Researcher: A lone tryptophan sits among the tyrosines and arginines of this site on the CFA/I fimbrial chaperone from Klebsiella pneumoniae.

The target is: MDGELLFAPRQLVLQAGESEYFKFYYHGPRDNRERYYRVSFREIPTRNLTRRSPTGGEVSMEPVVVMDTILVVRPREVQFKWSFDKVAGTVSNTGNTWFKLLIKPGCDSTEEEGDAWYLRPGDVVRQPALRQPGEPLSGL

The starting minibinder, 68 residues long, is: DDDRKVIRGTVDKADDPDFSNPAIVELDLPDDPPFILIKLTLVDGNIYMRAISDDDDDTEIELFSSNI

Modelled complex:
């Protein structure tokens, strides 16, 4: 990482009932290419919990919270585009930004009854159920 | 002191992100300045996280995980 996504502070002290903030600044290219960063937050174990074991040789339980998220930097000019090939049964992301594709069994179906795919620029989803002349894709 | 937690942040490029993960924080590229806040709150030993894309907080996304 060479300074494209900067943040401060590098670590926080959270007191009970209080809130603190990490602030993230994007200092990378300002172009039409979407960028993705993994932002992770990890609890630093305290030595006091480990040292409070009087035996010192007992099993030390240091549970550590690790939280991952994906930070998406959108293109400067978002181009949401897709194409559907009815013969091949494929949906392609032909734009420059990611999107969620939801394919339901029927128009009355709930979202839980459908299948979801996440398409980055250039991704292709092939589904045999989409193959048919004249069957349009719906539900995006 | 025992009621506090120390949290360290890290950032890496994600060449192959898994968007099915529970939290996606999106940063639109405004001209000035492009930043986002991630708020951490400690309640009863649990860490709660929210993403705030600007001062309006209209895009708060609840992120949470704890070891209870």
């Amino acid at each position: 990482m060479d300074g494209e996504l900067l943040f401060a502070p590098r670590q926080l002290v959270l007191q009970a009932g209080e809130s603190e903030y990490f602030k993230f600044y994007y200092h990378g290219p300002r172009d039409n290419r979407e960028r993705y960063y993994r932002v992770s937050f990890r609890e630093i174990p305290t030595r006091n919990l480990t040292r409070r074991s009087p035996t010192g040789g007992e099993v030390s339980m240091e549970p550590v919270v690790v939280m991952d998220t994906i930070l998406v930097v959108r293109p400067r000019e978002v181009q949401f585009k897709w194409s559907f090939d009815k013969v091949a049964g494929t949906v392609s992301n032909t734009g420059n930004t990611w999107f969620k594709l939801l394919i339901k069994p029927g128009c009355d179906s709930t979202e839980e009854e459908g299948d979801a795919w996440y398409l980055r620029p250039g991704d292709v989803v092939r589904q045999p159920a989409l193959r048919q002349p004249g069957e349009p894709l719906s539900g995006l | 002191d025992d009621d506090r937690k120390v949290i360290r942040g890290t950032v890496d490029k994600a060449d192959d992100p898994d968007f099915s993960n529970p939290a996606i924080v999106e940063l639109d590229l405004p001209d000035d300045p492009p930043f986002i806040l991630i708020k951490l709150t400690l309640v009863d030993g649990n860490i709660y996280m929210r993403a705030i894309s600007d001062d309006d907080d209209d895009t708060e996304i609840e992120l949470f995980s704890s070891n209870i």

How do they fit together?

Modeller: Binder strands pair with target strands through backbone hydrogen bonds, with side chains packed between them. Every structure and outcome here is a prediction, plausible but never measured. Changed residues are always the binder's, and the partners they touch are the target's.

Researcher: Binder Ala14, in a loop, lies against target Tyr36, Tyr37 and Arg38. What does Ala14→Gln do?

Modeller: It is computed to be neutral. Glutamine keeps those neighbors and the backbone bond to Tyr36, so its extra length seems to add little. Only improvements are carried forward, so alanine stays.

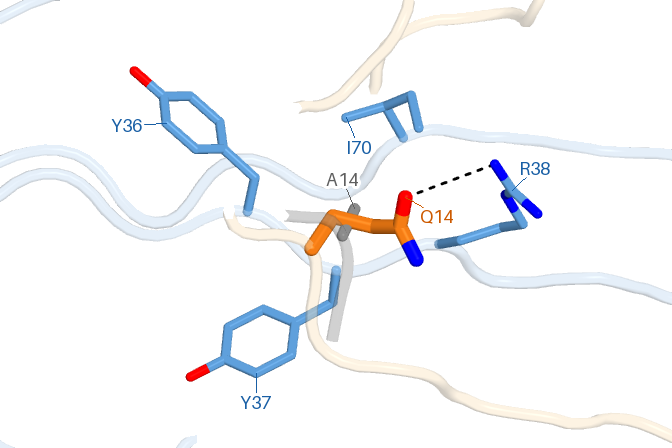
Ala14→Gln beside target Tyr36, Tyr37 and Arg38, with the old side chain gray, the new one orange and target residues blue. Each close-up shows one of several predicted models, with close polar atoms joined by dashes; only those that persist from model to model count as bonds in the text.

Researcher: Ile7, in the first strand, touches Phe41 and Glu43. What about Ile7→Val?

Modeller: The modelled interaction holds steady. The shorter valine lets go of Glu43 but keeps Phe41 and the backbone bond to Leu12, which apparently suffices.

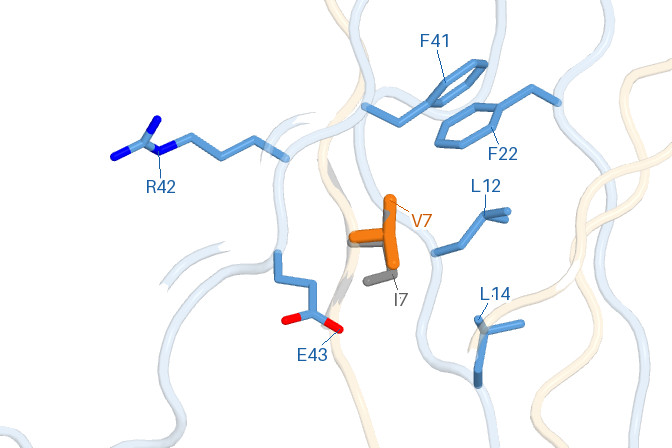
Ile7→Val with target Leu12, Phe41 and Glu43.

Researcher: And Asp18→Tyr, at a loop residue that only grazes Ile70?

Modeller: Predicted binding is about the same. Tyrosine finds no lasting partner, and nearby binder Asp16 trades its salt bridge with Arg120 for a backbone hydrogen bond.

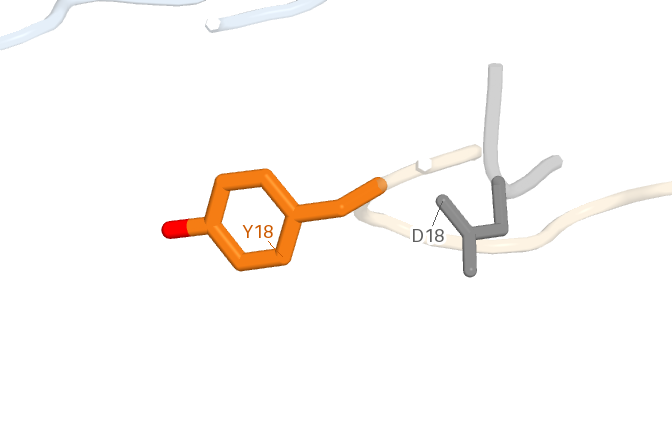
Asp18→Tyr, with the old binder overlaid on the new pose and no target residue close enough to draw.

Researcher: The next round combines Leu27→Ala, Leu29→Phe, Ile38→Arg and Leu42→Gly. Leu27 pairs with the backbone of Val72 and Arg74, and Leu29 touches Tyr26, Arg30 and Val73. Ile38 meets Phe24 and Phe41, while Leu42 meets Leu14 and Ala16.

Modeller: The modelled interaction gets far weaker. The binder cannot be placed reliably, so there are no new contacts to read. Trimming two leucines while putting a charge among aromatic rings could be costly, but no single change can be blamed.

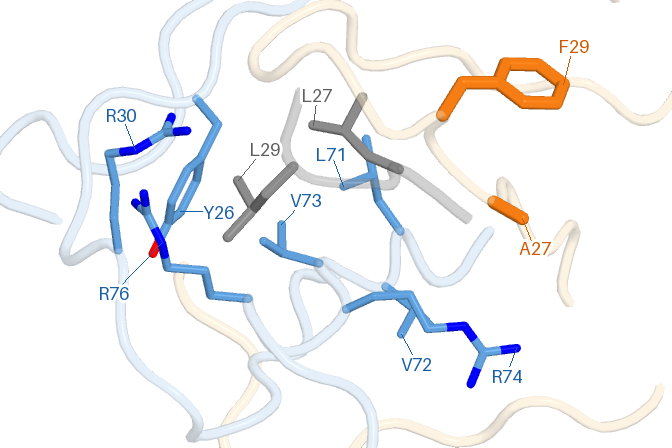
Leu29→Phe and Leu27→Ala, overlaid on the earlier pose, near target Tyr26, Arg30, Val72, Val73 and Arg74.

Researcher: Thr10 makes a backbone bond with Ser40. How does Thr10→Ile fare?

Modeller: There is little computed difference. The bond persists, as expected for one that doesn't use the side chain.

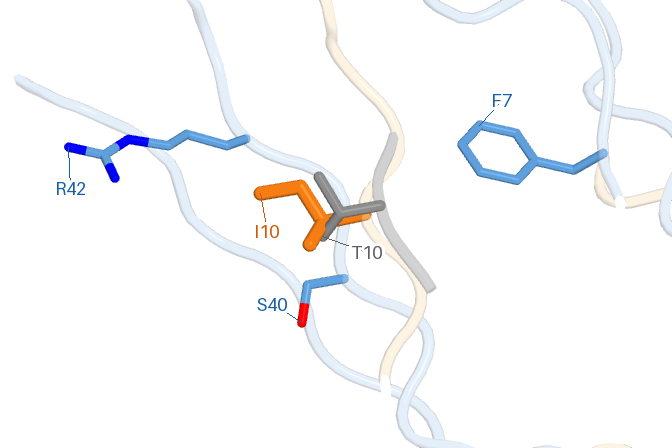
Thr10→Ile near target Phe7, Ser40 and Arg42.

Researcher: Take Val6→Ile, Ile24→Thr, Glu26→Arg and Ile38→Glu together. Val6 touches Ile44, Ile24 touches the tryptophan, Trp98, and Glu26 bonds to Arg74 and Trp98. Ile38 lies against Phe24 and Phe41.

Modeller: The set is computed to be neutral. Ile6 adds Gln11 and Thr46, Thr24 shifts to Ile70, and Arg26 gives up the Arg74 salt bridge to lie against Trp98 and Tyr118. Glu38 still meets both phenylalanines. Gains and losses may cancel.

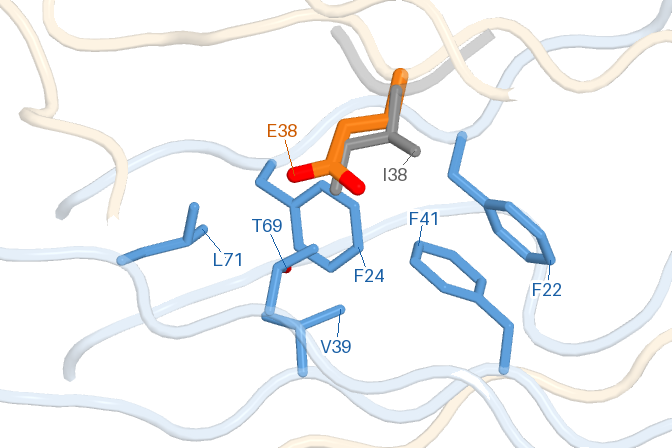
Ile38→Glu among target Phe22, Phe24, Phe41 and Thr69.

Researcher: Lys13 forms a salt bridge with Glu4 and rests on Tyr37. What follows from Lys13→Leu?

Modeller: The modelled interaction is essentially unchanged. Leucine keeps Tyr37 and loses the bridge, suggesting that this charge pair is dispensable.

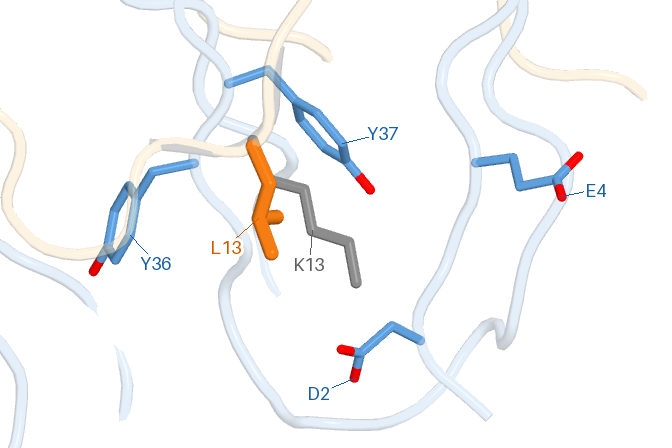
Lys13→Leu beside target Glu4 and Tyr37.

Researcher: What of Glu26→Ala, where glutamate has a salt bridge to Arg74 and a hydrogen bond to Trp98?

Modeller: Predicted binding stays level. Alanine still touches Trp98 but makes neither bond, so they probably contribute little overall.

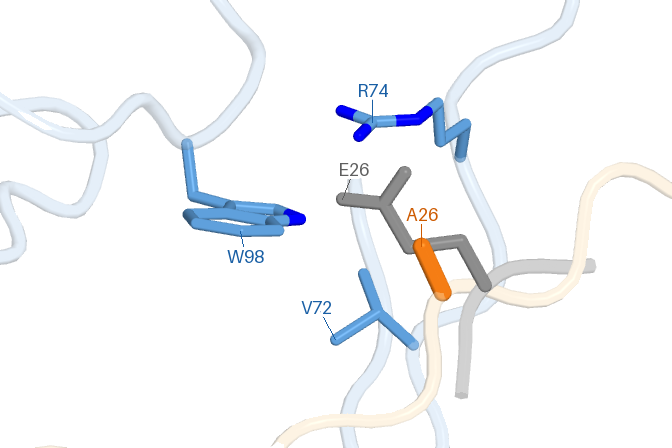
Glu26→Ala with target Val72, Arg74 and Trp98.

Researcher: And Asn67→Ser, in the tail, where asparagine has no settled partner?

Modeller: It makes no real difference to the prediction. Serine finds no partner either.

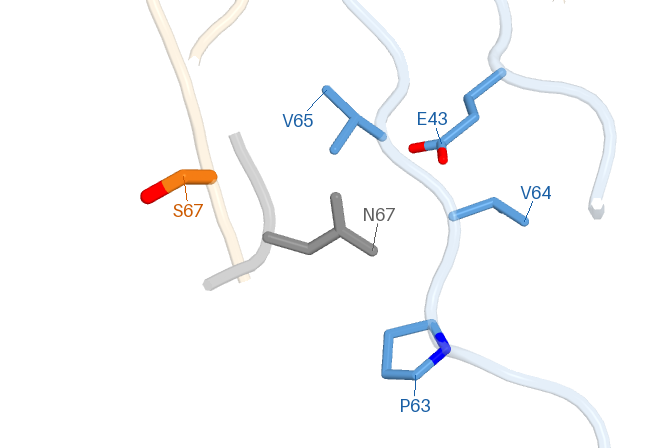
Asn67→Ser near target Glu43, Pro63, Val64 and Val65.

Researcher: Now Asp3→Asn, Arg4→Gln, Ile38→Lys and Asn67→Gly. Asp3 has a backbone bond to Ala16, Arg4 touches Val13 and Gln15, Ile38 meets Phe24 and Phe41, and Asn67 is unengaged.

Modeller: Together they are computed to be unfavorable. Those contacts survive, and Gln4 and Lys38 even add hydrogen bonds to Gln15 and Thr69 respectively, so the contacts don't explain the loss. Burying lysine's positive charge is one possible cost, though it isn't tested alone.

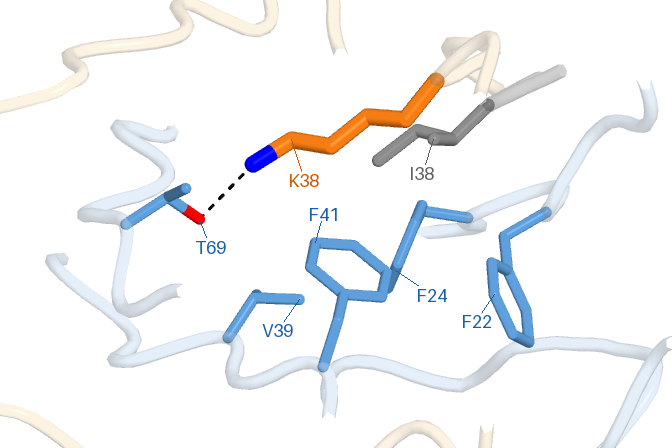
Ile38→Lys among target Phe24, Val39, Phe41 and Thr69.

Researcher: How about Lys5→Ile, Ile7→Val, Ala23→Ile and Ile47→Gln? Lys5 has a salt bridge to Glu43, Ile7 touches Phe41 and Glu43, Ala23 bonds to the backbone of Ile70, and Ile47 has no regular contact.

Modeller: The modelled interaction gets weaker. Ile23 gains Thr69, but neither Ile5 nor Val7 reaches Glu43, and Gln47 only brushes it and Val65. Since Val7 alone is tolerated, the cost likely comes from the other changes or the combination, perhaps by leaving Glu43 without its counter-charge.

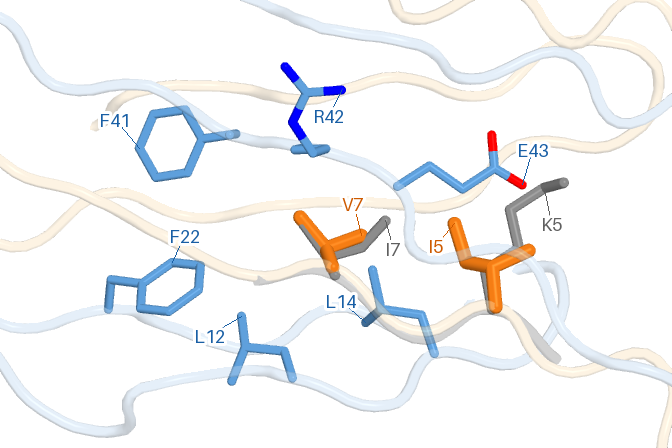
Ile7→Val and Lys5→Ile with target Leu12, Leu14, Phe41 and Glu43.

Researcher: What does Ile38→Gln do alone, at that third-strand position against Phe24 and Phe41?

Modeller: It is computed to be neutral. Glutamine keeps both rings and the backbone bond to Phe22, so this pocket appears to tolerate some polarity.

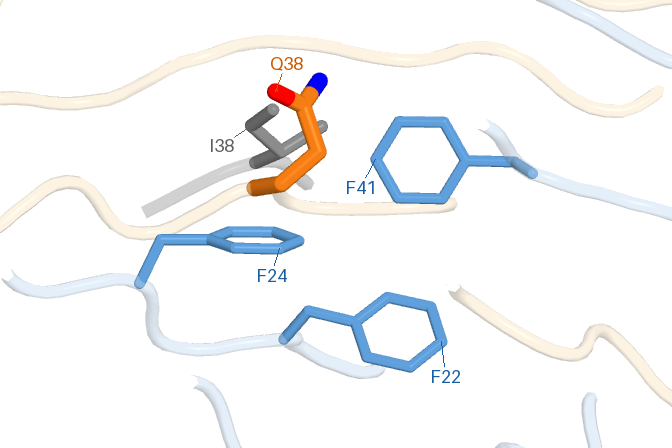
Ile38→Gln beside target Phe22, Phe24 and Phe41.

Researcher: And Ile38→Tyr, starting from the same contacts?

Modeller: The modelled interaction gets stronger, making this the best design so far. Tyrosine keeps isoleucine's partners and also reaches Val39 and Thr69. Its large, uncharged ring probably fills the aromatic pocket better than isoleucine or glutamine does. Tyr38 is carried forward.

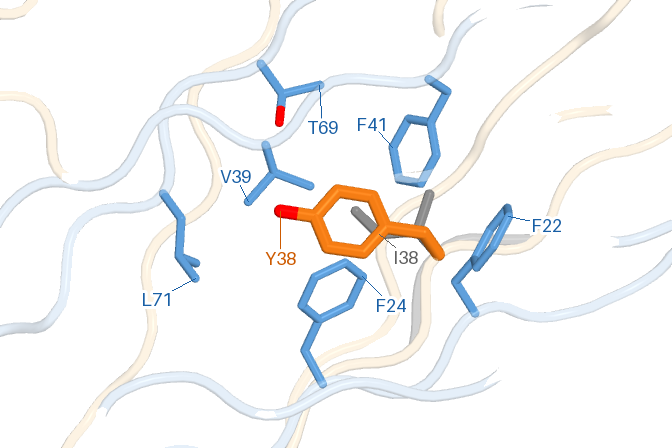
Ile38→Tyr among target Phe24, Val39, Phe41 and Thr69.

Researcher: In that design, Asp12 pairs with the backbone of target Arg38. What about Asp12→Glu?

Modeller: Predicted binding hardly moves. The longer glutamate lies against Arg38 and forms a salt bridge with it, but such pairs often gain little where water competes. The change isn't kept.

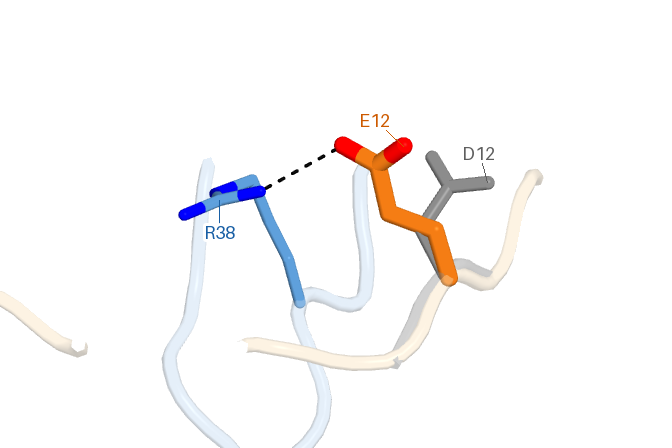
Asp12→Glu beside target Arg38.

Researcher: Suppose Asp12→Glu comes with Pro22→His, Pro30→Arg and Leu37→Ile. Asp12 has that backbone bond, Pro22 has no stable contact, Pro30's backbone bonds to target Arg30, and Leu37 touches Tyr21 and Lys23.

Modeller: This round is computed to be favorable, and all four changes join the best design so far. Glu12 bridges to Arg38, His22 settles against Asp68 and Ile70, and Ile37 keeps leucine's partners, while the binder's new Arg30 makes no lasting contact. Binder Leu27 also gains Tyr26 and Leu71. The added packing may help, but Glu12 alone is neutral and the other changes aren't isolated.

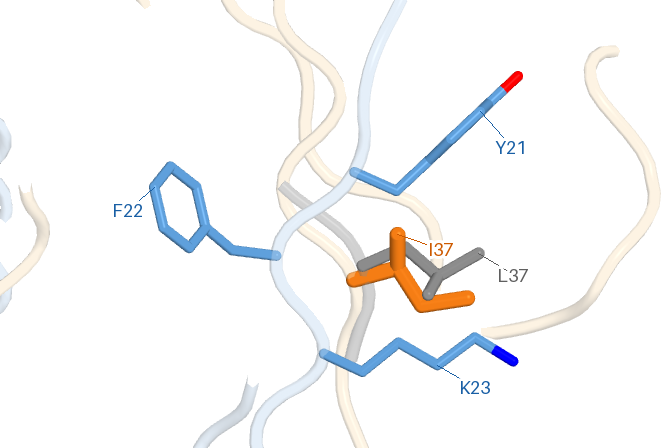
Leu37→Ile with target Tyr21, Phe22 and Lys23.

Researcher: From there, consider Ala14→Val, Ile24→Val, Phe35→Tyr and Ile36→Val. Ala14 touches Tyr36, Tyr37 and Arg38, and the others touch Trp98, Tyr25 and Leu71 respectively.

Modeller: The modelled interaction stays about as strong, so none is kept. Each retains its partners, and Val36 also leans on Phe24. These conservative changes seem to preserve the fit.

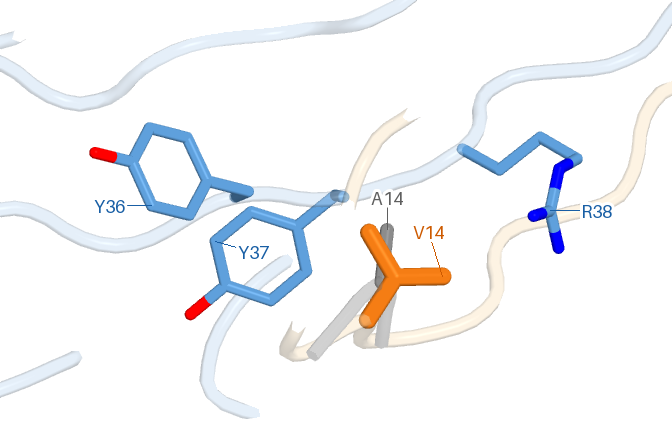
Ala14→Val beside target Tyr36, Tyr37 and Arg38.

Researcher: What about Asp2→Glu, Asp28→Phe, Ile47→Tyr and Ile52→Leu? Asp2 is unengaged, Asp28 grazes Arg74, Ile47 now touches Leu14 and Met67, and Ile52 skims Tyr21.

Modeller: The net computed effect is negligible. Phe28 rests on Arg74, Tyr47 adds Val65 and a hydrogen bond to Glu43, and Glu2 and Leu52 gain nothing. Binder Lys5 loses its bridge to Glu43, so one partner may simply replace another.

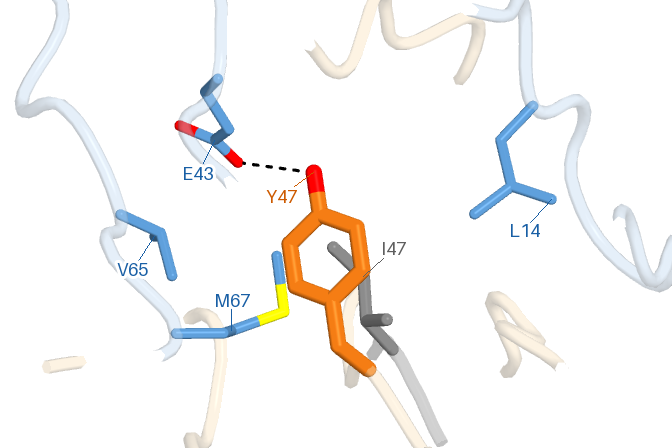
Ile47→Tyr with target Leu14, Glu43, Val65 and Met67.

Researcher: And Asp3→Gln, Arg8→Glu, Ile24→Met and Leu40→Asn? Asp3 bonds to the backbone of Ala16, Arg8 bonds to Gln11 and the backbone of Arg42 and touches Ile44, Ile24 meets Trp98, and Leu40 lies against Leu14 and Phe22.

Modeller: That combination is computed to be unfavorable. Glu8 trades the Gln11 hydrogen bond for a salt bridge with Arg42, and the other three keep their partners, but binder Arg4 and Ile7 lose some packing. Polar Asn40 now sits among Leu12, Leu14 and Phe22, a plausible cost that can't be separated from the rest.

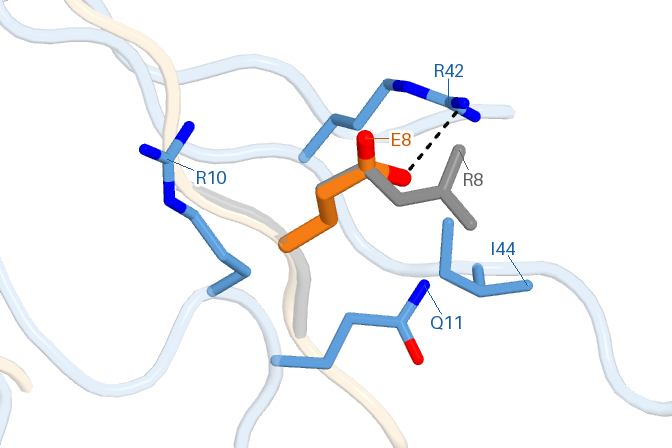
Arg8→Glu near target Arg10, Gln11, Arg42 and Ile44.

Researcher: Which design comes out best overall?

Modeller: The one carrying Asp12→Glu, Pro22→His, Pro30→Arg, Leu37→Ile and Ile38→Tyr. Its modelled interaction is far stronger than the starting design's, and its interface is predicted with confidence.

Its sequence is: DDDRKVIRGTVEKADDPDFSNHAIVELDLRDDPPFIIYKLTLVDGNIYMRAISDDDDDTEIELFSSNI

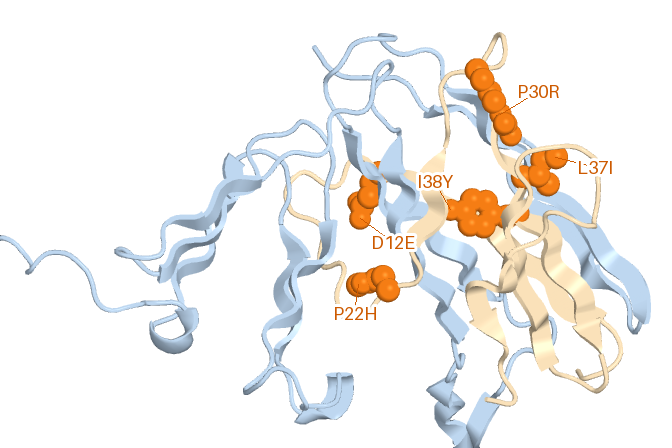
The final complex, with the target pale blue, the binder pale orange and side chains that differ from the start as orange spheres.

Researcher: So what does this target want from a binder?

Modeller: The predictions favor extensive backbone pairing along three binder stretches, roughly residues 5 to 12, 23 to 27 and 34 to 42. Nonpolar side chains accompany it: Ile7 against Phe41, Val11 against Phe7 and Tyr37, and Leu40 and Leu42 against Leu14. In the loops, Phe19 meets Trp98 and Tyr118, and Leu29 meets Tyr26 and Val73. Most of these roles are read from contacts rather than isolated changes.

The clearest preference is for tyrosine at binder position 38, filling the space by target Phe24, Val39 and Phe41 and, in the final design, hydrogen bonding to Thr69. Binder Glu12, His22, Arg30 and Ile37 are favored only as a group.

Adding or removing a single salt bridge does little to predicted binding at binder positions 12, 13 and 26. The combined changes suggest, less firmly, avoiding a positive charge at 38, small or polar replacements for the leucines at 27, 40 and 42, and leaving target Glu43 without a polar partner.